# An antibody Fv at the surface of SdhE

An arginine at the start of a short helix marks this site on SdhE, an FAD assembly factor from Alphaproteobacteria. Loops from both chains of the starting antibody Fv meet around it.

Target sequence: MDTRRRKLKFRAWRRGFREMDLLMGSFADQYLDTYDAAQLDQFEALLDLPDWEVFAWLVGQNEVPEDDRSMVLDQLIAFKYAAQAG

Starting design: VH: EVQLVQSGAEVKKPGESLKISCKGSGYTFTDYFIGWVRQMPGKGLEWMGDISPDSGDAYYSEKFKVQVTISADKSISTAYLQWSSLKASDTAMYYCARAAEDSPHLLAYWGQGTLVTVSS VL: DIVMTQTPLSLSVTPGQPASISCRSSQSLQLPLFGTQLHWYLQKPGQSPQLLIYEVSNRFEGVPDRFSGSGSGTDFTLKISRVEAEDVGVYYCMQDAQDPETFGQGTKVEIK

Structure prediction before any mutation:
Amino acid sequence: MDTRRRKLKFRAWRRGFREMDLLMGSFADQYLDTYDAAQLDQFEALLDLPDWEVFAWLVGQNEVPEDDRSMVLDQLIAFKYAAQAG
Amino acid sequence: EVQLVQSGAEVKKPGESLKISCKGSGYTFTDYFIGWVRQMPGKGLEWMGDISPDSGDAYYSEKFKVQVTISADKSISTAYLQWSSLKASDTAMYYCARAAEDSPHLLAYWGQGTLVTVSS
Amino acid sequence: DIVMTQTPLSLSVTPGQPASISCRSSQSLQLPLFGTQLHWYLQKPGQSPQLLIYEVSNRFEGVPDRFSGSGSGTDFTLKISRVEAEDVGVYYCMQDAQDPETFGQGTKVEIK
């Protein structure tokens, strides 16, 4: 595991409210090792957004704007629903 | 068995530097956050911050952000708490604690504590 | 920061009698997708804190069933059904629902 992935995992686990820590951190632990540079850029972009905005997308309170859609966000949304079903 | 063994008691004077240690064993050191908790004499518990030994990044509560440095050396499974210039008000017991398996910020396994006494 | 307020701050109990400790948070500790992030610790005289109860009501490993936790939202209670000599110490509630993690001020339990 390289330094970039380790730092992104730390950021994912340190959002400031625990529900986002648990969602983003668990997701990062499962997927970041499999991502290429472009996918890591997409994940980092999500971490740079306001947590309340991303959370609202994940719980279905707001629709994802077309400009904010990405393969990584689609995986994150799918990850949340799989965790809920389990 | 998960164990956190802390360095021994310290008696220091104001203005001196200090680095105390917390060595983890019985688990994969880099898999869990290590937190630091202060307990002033006769007082309650105060969360100071924590560190990811994997990334080396630390998070600090605002109260302690400029007062201490939290670091780790994953090659020897050891976390550190450090002051560049001690004050008498730093006199306290300092605990390290490891996160729970299912809750990365829940402090489940505690070291024995390091008593730091700062007096002129 | 979430403020955690415990009552009482001190409690004197006859051996074998119940004890009840209250903890109130300044905001809800409930996570919509996860459990409520309220935990209880015991610090026995001269010892490190030890985790007793996590996520309101789950006993940690090795914790006797005379310890139970309850509550929701902002109001939580730790109960000891029959206090024993080994239960003496300071009890703390703690939240990790929001950074920074915060503890209550502690409740000292003594045997009279």

Every structure and binding outcome here is a model's prediction, and none is an experimental measurement. Binder residues carry H: or L: for the heavy or light chain and are numbered sequentially along each; target residues have no prefix. A script makes each candidate by editing the parent, the best design so far.

## Around Arg18 and Glu19

The first candidate carries H:His105→Gln in CDR-H3. The histidine lies against Arg14 and Arg18, hydrogen bonding to them and to the Trp13 backbone. Predicted binding is improved, and the edit is kept. Glutamine preserves most of these contacts but exchanges the Arg14 hydrogen bond for one to Asp21. A flexible, neutral amide may suit this mix of charges.

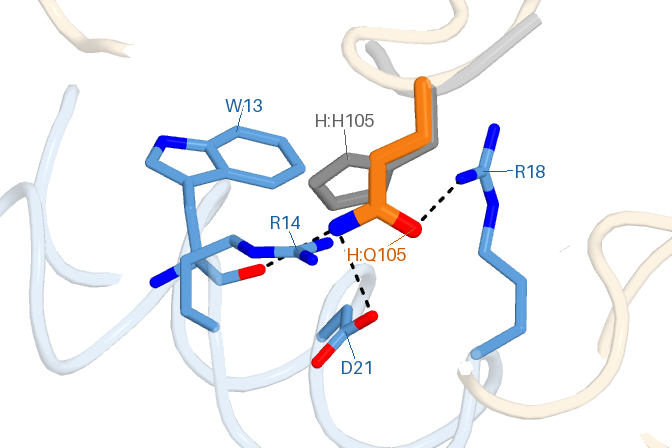
H:His105→Gln, with the old side chain in gray, the new one in orange, and target residues Trp13, Arg14, Arg18 and Asp21 in blue. Throughout, dashed lines are the polar contacts of just the one model drawn; the discussion ignores those that don't recur across predictions.

Next is L:Pro32→Glu in CDR-L1, where proline rests against Glu19. This candidate is a better predicted binder and becomes the parent. The new residue hydrogen bonds to Glu19 through its backbone and reaches Phe55. Proline has no backbone NH, so the gain may owe more to supplying that donor than to adding a charge.

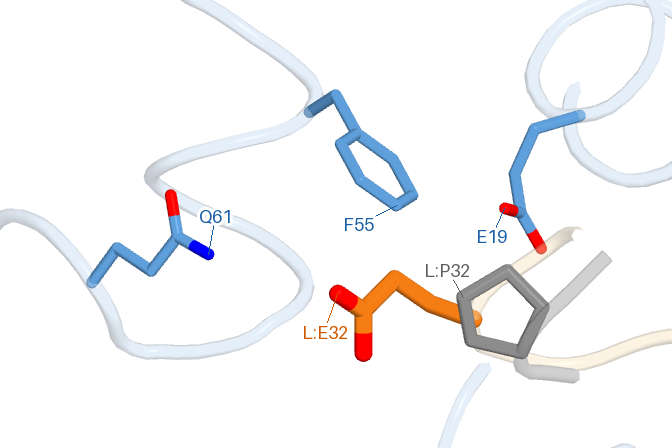
L:Pro32→Glu with Glu19, Phe55 and Gln61.

L:Gln37→Tyr and L:Glu101→Ile come together. The glutamine touches Arg18, and the glutamate forms a salt bridge with Arg14. The candidate is more likely to bind, by the model, and both edits carry forward. Tyrosine spans Arg18 and Leu22, isoleucine only grazes Arg18, and H:Ser55 gains contact with Lys7. The ring's wider coverage may outweigh the lost salt bridge, though neither edit can be credited alone.

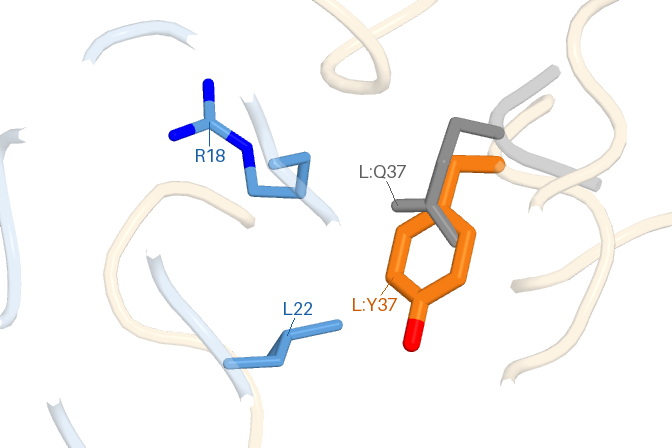
L:Gln37→Tyr with Arg18 and Leu22.

## The Gly16 loop and the CDR1 loops

L:Asp99→Met changes a CDR-L3 residue that forms salt bridges with Arg14 and Arg18. The aspartate also lies against Gly16, bonded backbone to backbone, and near the like-charged Asp21. Predicted binding is greatly reduced, and the parent stands. Methionine holds Gly16 and touches Arg14, but the salt bridges vanish, as do the contacts of H:Gln105 with Arg14 and L:Tyr37 with Leu22. Pairing with the arginines seems to matter more than relieving repulsion from Asp21.

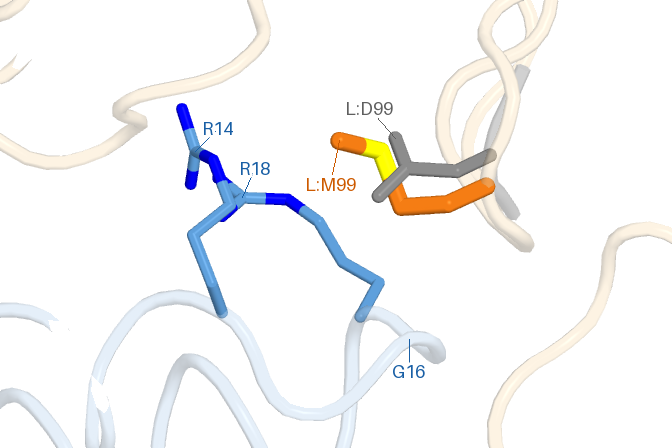
L:Asp99→Met with Arg14, Gly16 and Arg18.

H:Tyr32→Phe removes a hydroxyl from a CDR-H1 residue with no lasting target contact. Predicted binding is essentially unchanged, and the edit is not kept. Phenylalanine does not engage the target either, which probably explains the result, although H:Ser55 slips away from Lys7.

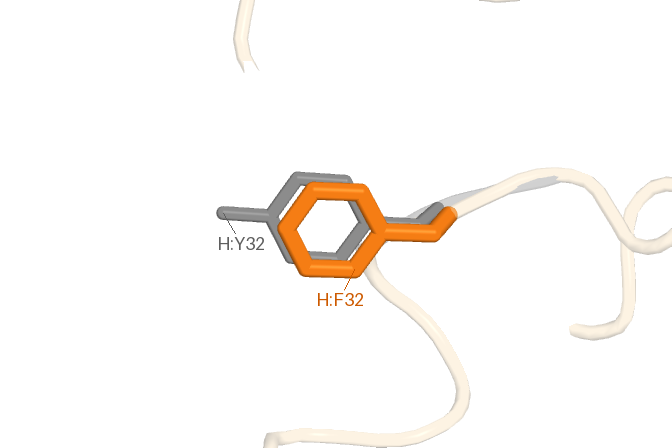
H:Tyr32→Phe, with no target residue near enough to be drawn.

L:Phe34→Ile replaces a ring that lies across Glu19, Leu22 and Leu23. The candidate is a poorer predicted binder and is set aside. Isoleucine touches Arg18, Glu19 and Leu22 but misses Leu23, which neighbouring L:Leu33 also loses. The smaller, branched side chain probably covers this hydrophobic patch less fully.

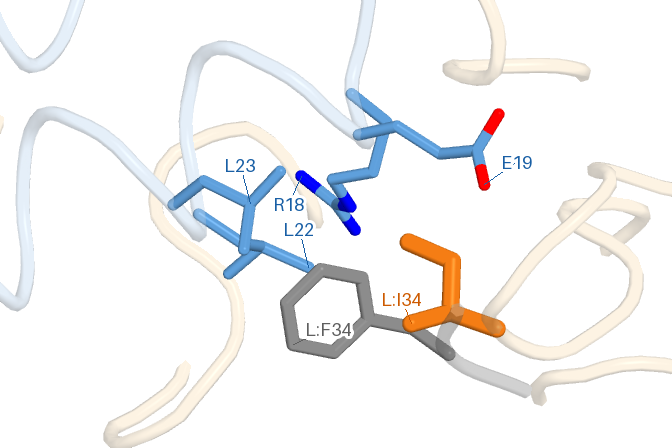
L:Phe34→Ile with Arg18, Glu19, Leu22 and Leu23.

## From Arg6 to Asp21

L:Asp99→Ala trims the aspartate that pairs with Arg14 and Arg18. By the model, this candidate is far less likely to bind, so aspartate stays. Alanine retains the Gly16 contacts, including the backbone bond, but loses the arginines. Since a small neutral residue fares as poorly as methionine, missing charge is a likelier cause than crowding.

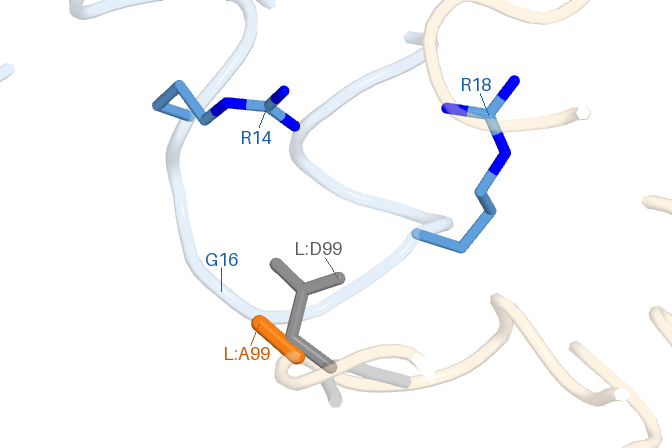
L:Asp99→Ala with Arg14, Gly16 and Arg18.

H:Gln105→Tyr is paired with L:Glu32→Ser. In the current parent, the glutamine touches Arg14 and Arg18 and hydrogen bonds to the latter, while the glutamate meets Phe55 and bonds to Glu19 through its backbone. Predicted binding is sharply reduced, and neither edit is kept. Tyrosine lies against Trp13, Arg14, Arg18 and Asp21, bonding to the Trp13 backbone but not to Arg18. Serine keeps the backbone bond and adds another to Glu19, yet loses Phe55. Either loss, or the ring's bulk, could be responsible.

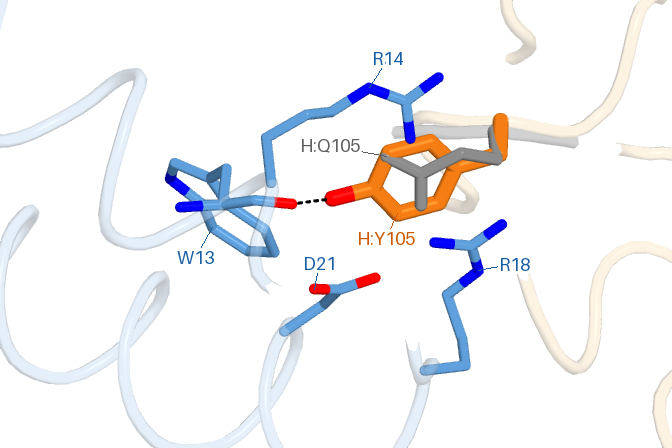
H:Gln105→Tyr with Trp13, Arg14, Arg18 and Asp21.

Another candidate combines H:Ser52→Tyr with H:Gln105→Asp. The serine sits against Phe10, and the glutamine against Arg14 and Arg18. It is a much poorer predicted binder, and the parent remains. Tyrosine contacts Lys9 and Phe10, while aspartate gains a salt bridge to Arg18, leaves Arg14 and comes close to Asp21. Repulsion there may offset the new bridge, but the larger residue at position H:52 could also contribute.

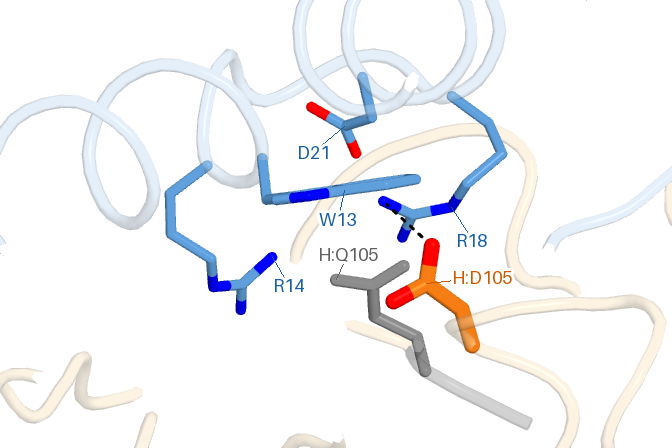
H:Gln105→Asp with Trp13, Arg14, Arg18 and Asp21.

H:Asp54→Tyr alters a CDR-H2 residue that rests against Arg6 in a salt bridge. Predicted binding is reduced, and the edit is dropped. Tyrosine still touches Arg6, but contact alone apparently cannot replace the charge pairing.

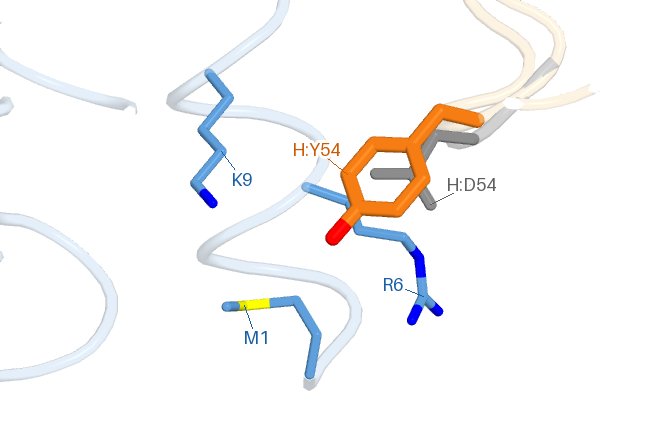
H:Asp54→Tyr with Met1, Arg6 and Lys9.

L:Asp99→Glu lengthens the acidic partner of Arg14 and Arg18 by a methylene. The model makes this candidate much less likely to bind, and it is discarded. Glutamate keeps Gly16 and the Arg14 bridge and is still near Asp21, but the Arg18 bridge is gone, and L:Tyr37 loses Leu22. Charge alone therefore seems insufficient: aspartate's shorter reach probably places the carboxylate where the arginines can share it.

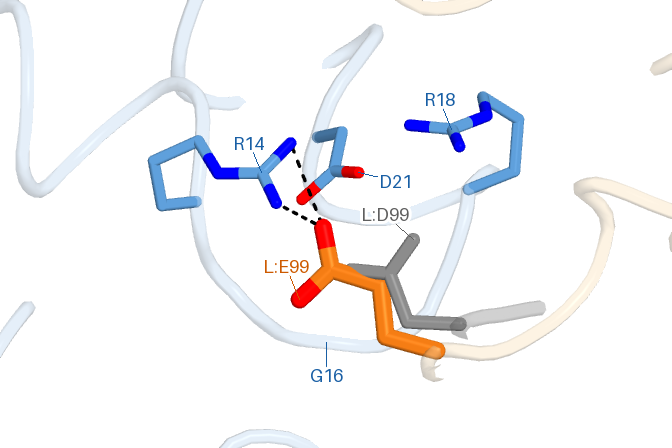
L:Asp99→Glu with Arg14, Gly16, Arg18 and Asp21.

H:Asp50→Trp puts a large ring in place of another salt-bridge partner of Arg14. The result is a far poorer predicted binder, so the parent is retained. Tryptophan leans on Arg14, H:Gln105 gains a hydrogen bond to it, and H:Tyr59 reaches Phe10, while L:Tyr37 loses Leu22. These additions apparently do not make up for removing the countercharge.

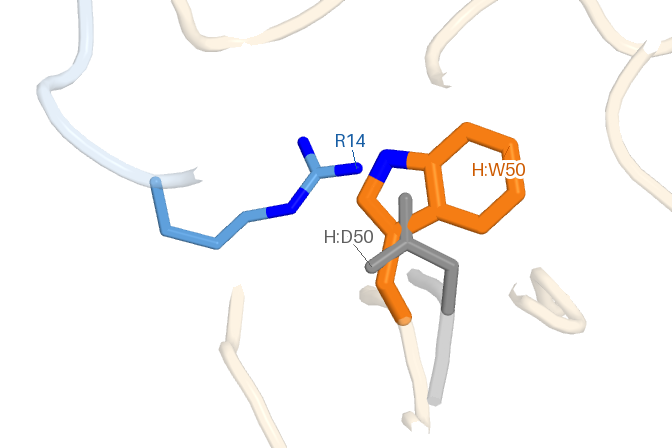
H:Asp50→Trp with Arg14.

## CDR-L1 and the surface around Glu19

L:Leu31→Ile shifts the branch point of a side chain touching Arg18 and Glu19. Predicted binding is greatly reduced, and leucine stays. Isoleucine keeps only Glu19. Elsewhere, L:Glu32 loses Phe55, H:Phe33 loses Arg14 and H:Ser55 loses Lys7. Branching next to the backbone may reposition the loop and disturb how the whole Fv sits.

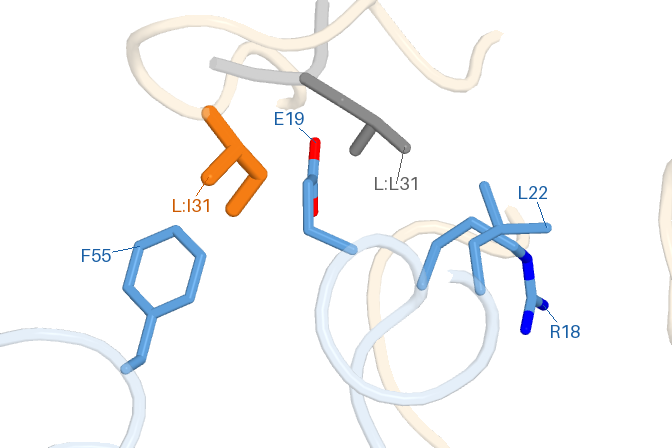
L:Leu31→Ile with Arg18, Glu19, Leu22 and Phe55.

H:Asp50→Leu comes with L:Leu33→Asp. The parent's aspartate pairs with Arg14, while its leucine nestles among Glu19, Leu23, Val59 and Lys80, with a backbone bond to Glu19. This candidate is far less likely to bind, by the model, and is not kept. H:Leu50 touches Phe10 and Arg14 without a salt bridge, and L:Asp33 merely brushes Gln84. L:Glu32 loses Glu19 and Phe55, and the H:Gln105 hydrogen bond moves from Arg18 to Arg14. An acid probably fits badly on a hydrophobic patch beside Glu19, but its cost cannot be separated from that of the lost bridge.

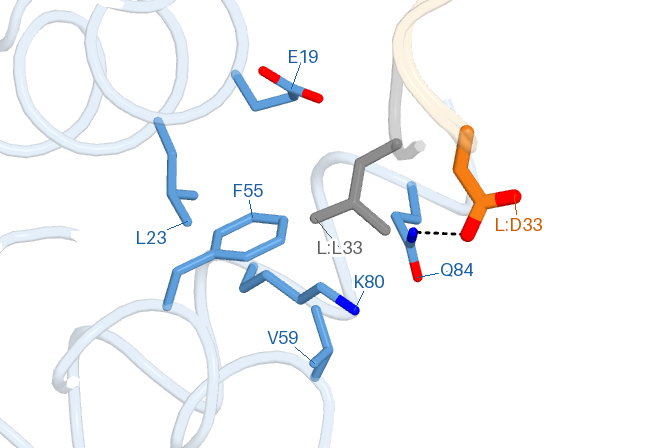
L:Leu33→Asp with Glu19, Leu23, Phe55, Val59, Lys80 and Gln84.

H:Asp57→Gln is combined with L:Leu33→Arg. The aspartate bridges to Lys7 and touches Phe10, and the leucine occupies the patch around Leu23 and Val59. The candidate is a much poorer predicted binder, and the parent stands. The model cannot place this Fv reliably, so contacts offer no explanation.

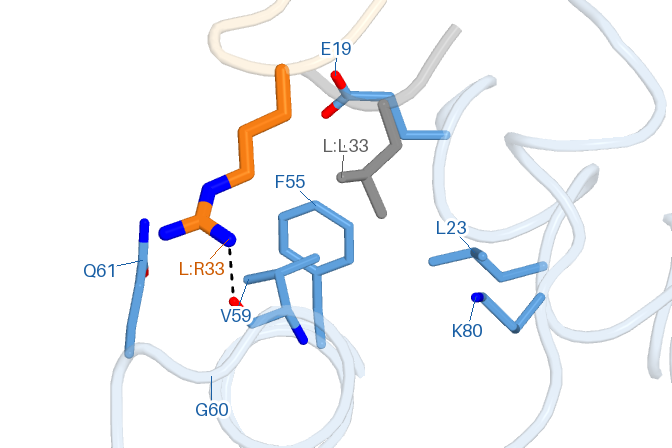
L:Leu33→Arg with nearby target residues, including Glu19, Leu23, Val59 and Lys80.

## The whole interface

The best design carries H:His105→Gln, L:Pro32→Glu, L:Gln37→Tyr and L:Glu101→Ile. It is a far better predicted binder than the start, and its interface is modelled with moderate confidence.

Final design: VH: EVQLVQSGAEVKKPGESLKISCKGSGYTFTDYFIGWVRQMPGKGLEWMGDISPDSGDAYYSEKFKVQVTISADKSISTAYLQWSSLKASDTAMYYCARAAEDSPQLLAYWGQGTLVTVSS VL: DIVMTQTPLSLSVTPGQPASISCRSSQSLQLELFGTYLHWYLQKPGQSPQLLIYEVSNRFEGVPDRFSGSGSGTDFTLKISRVEAEDVGVYYCMQDAQDPITFGQGTKVEIK

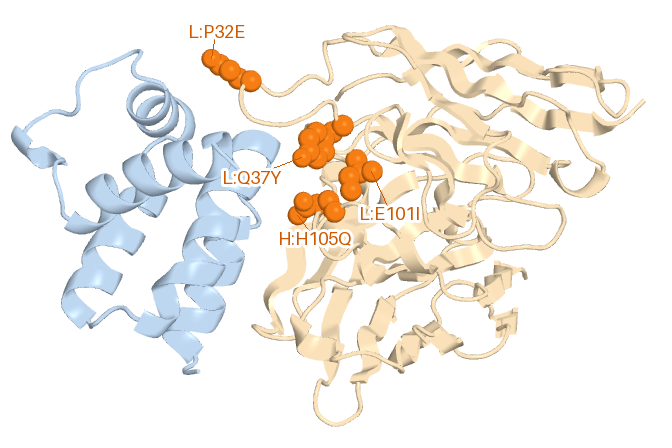
The final complex, with SdhE in pale blue, the Fv in pale orange, and side chains that differ from the start as orange spheres.

The predictions favor acids facing the target's basic residues: L:Asp99 at Arg14 and Arg18, H:Asp50 at Arg14, and H:Asp54 at Arg6. H:Asp57 pairs similarly with Lys7, though it is never edited alone. At H:105, where Asp21 adjoins the arginines, neutral glutamine is the preferred residue among those tried.

Along CDR-L1, the predictions favor leucine at L:31, phenylalanine at L:34, and a residue at L:32 that offers Glu19 a backbone hydrogen bond while reaching Phe55. L:Leu33 and L:Tyr37 extend the hydrophobic coverage, with support only from paired edits. By the model, the changes to avoid are trading salt bridges for bulk, probably placing a charge at L:33, and assuming that similar side chains are interchangeable, especially glutamate for aspartate at L:99 or isoleucine for leucine at L:31.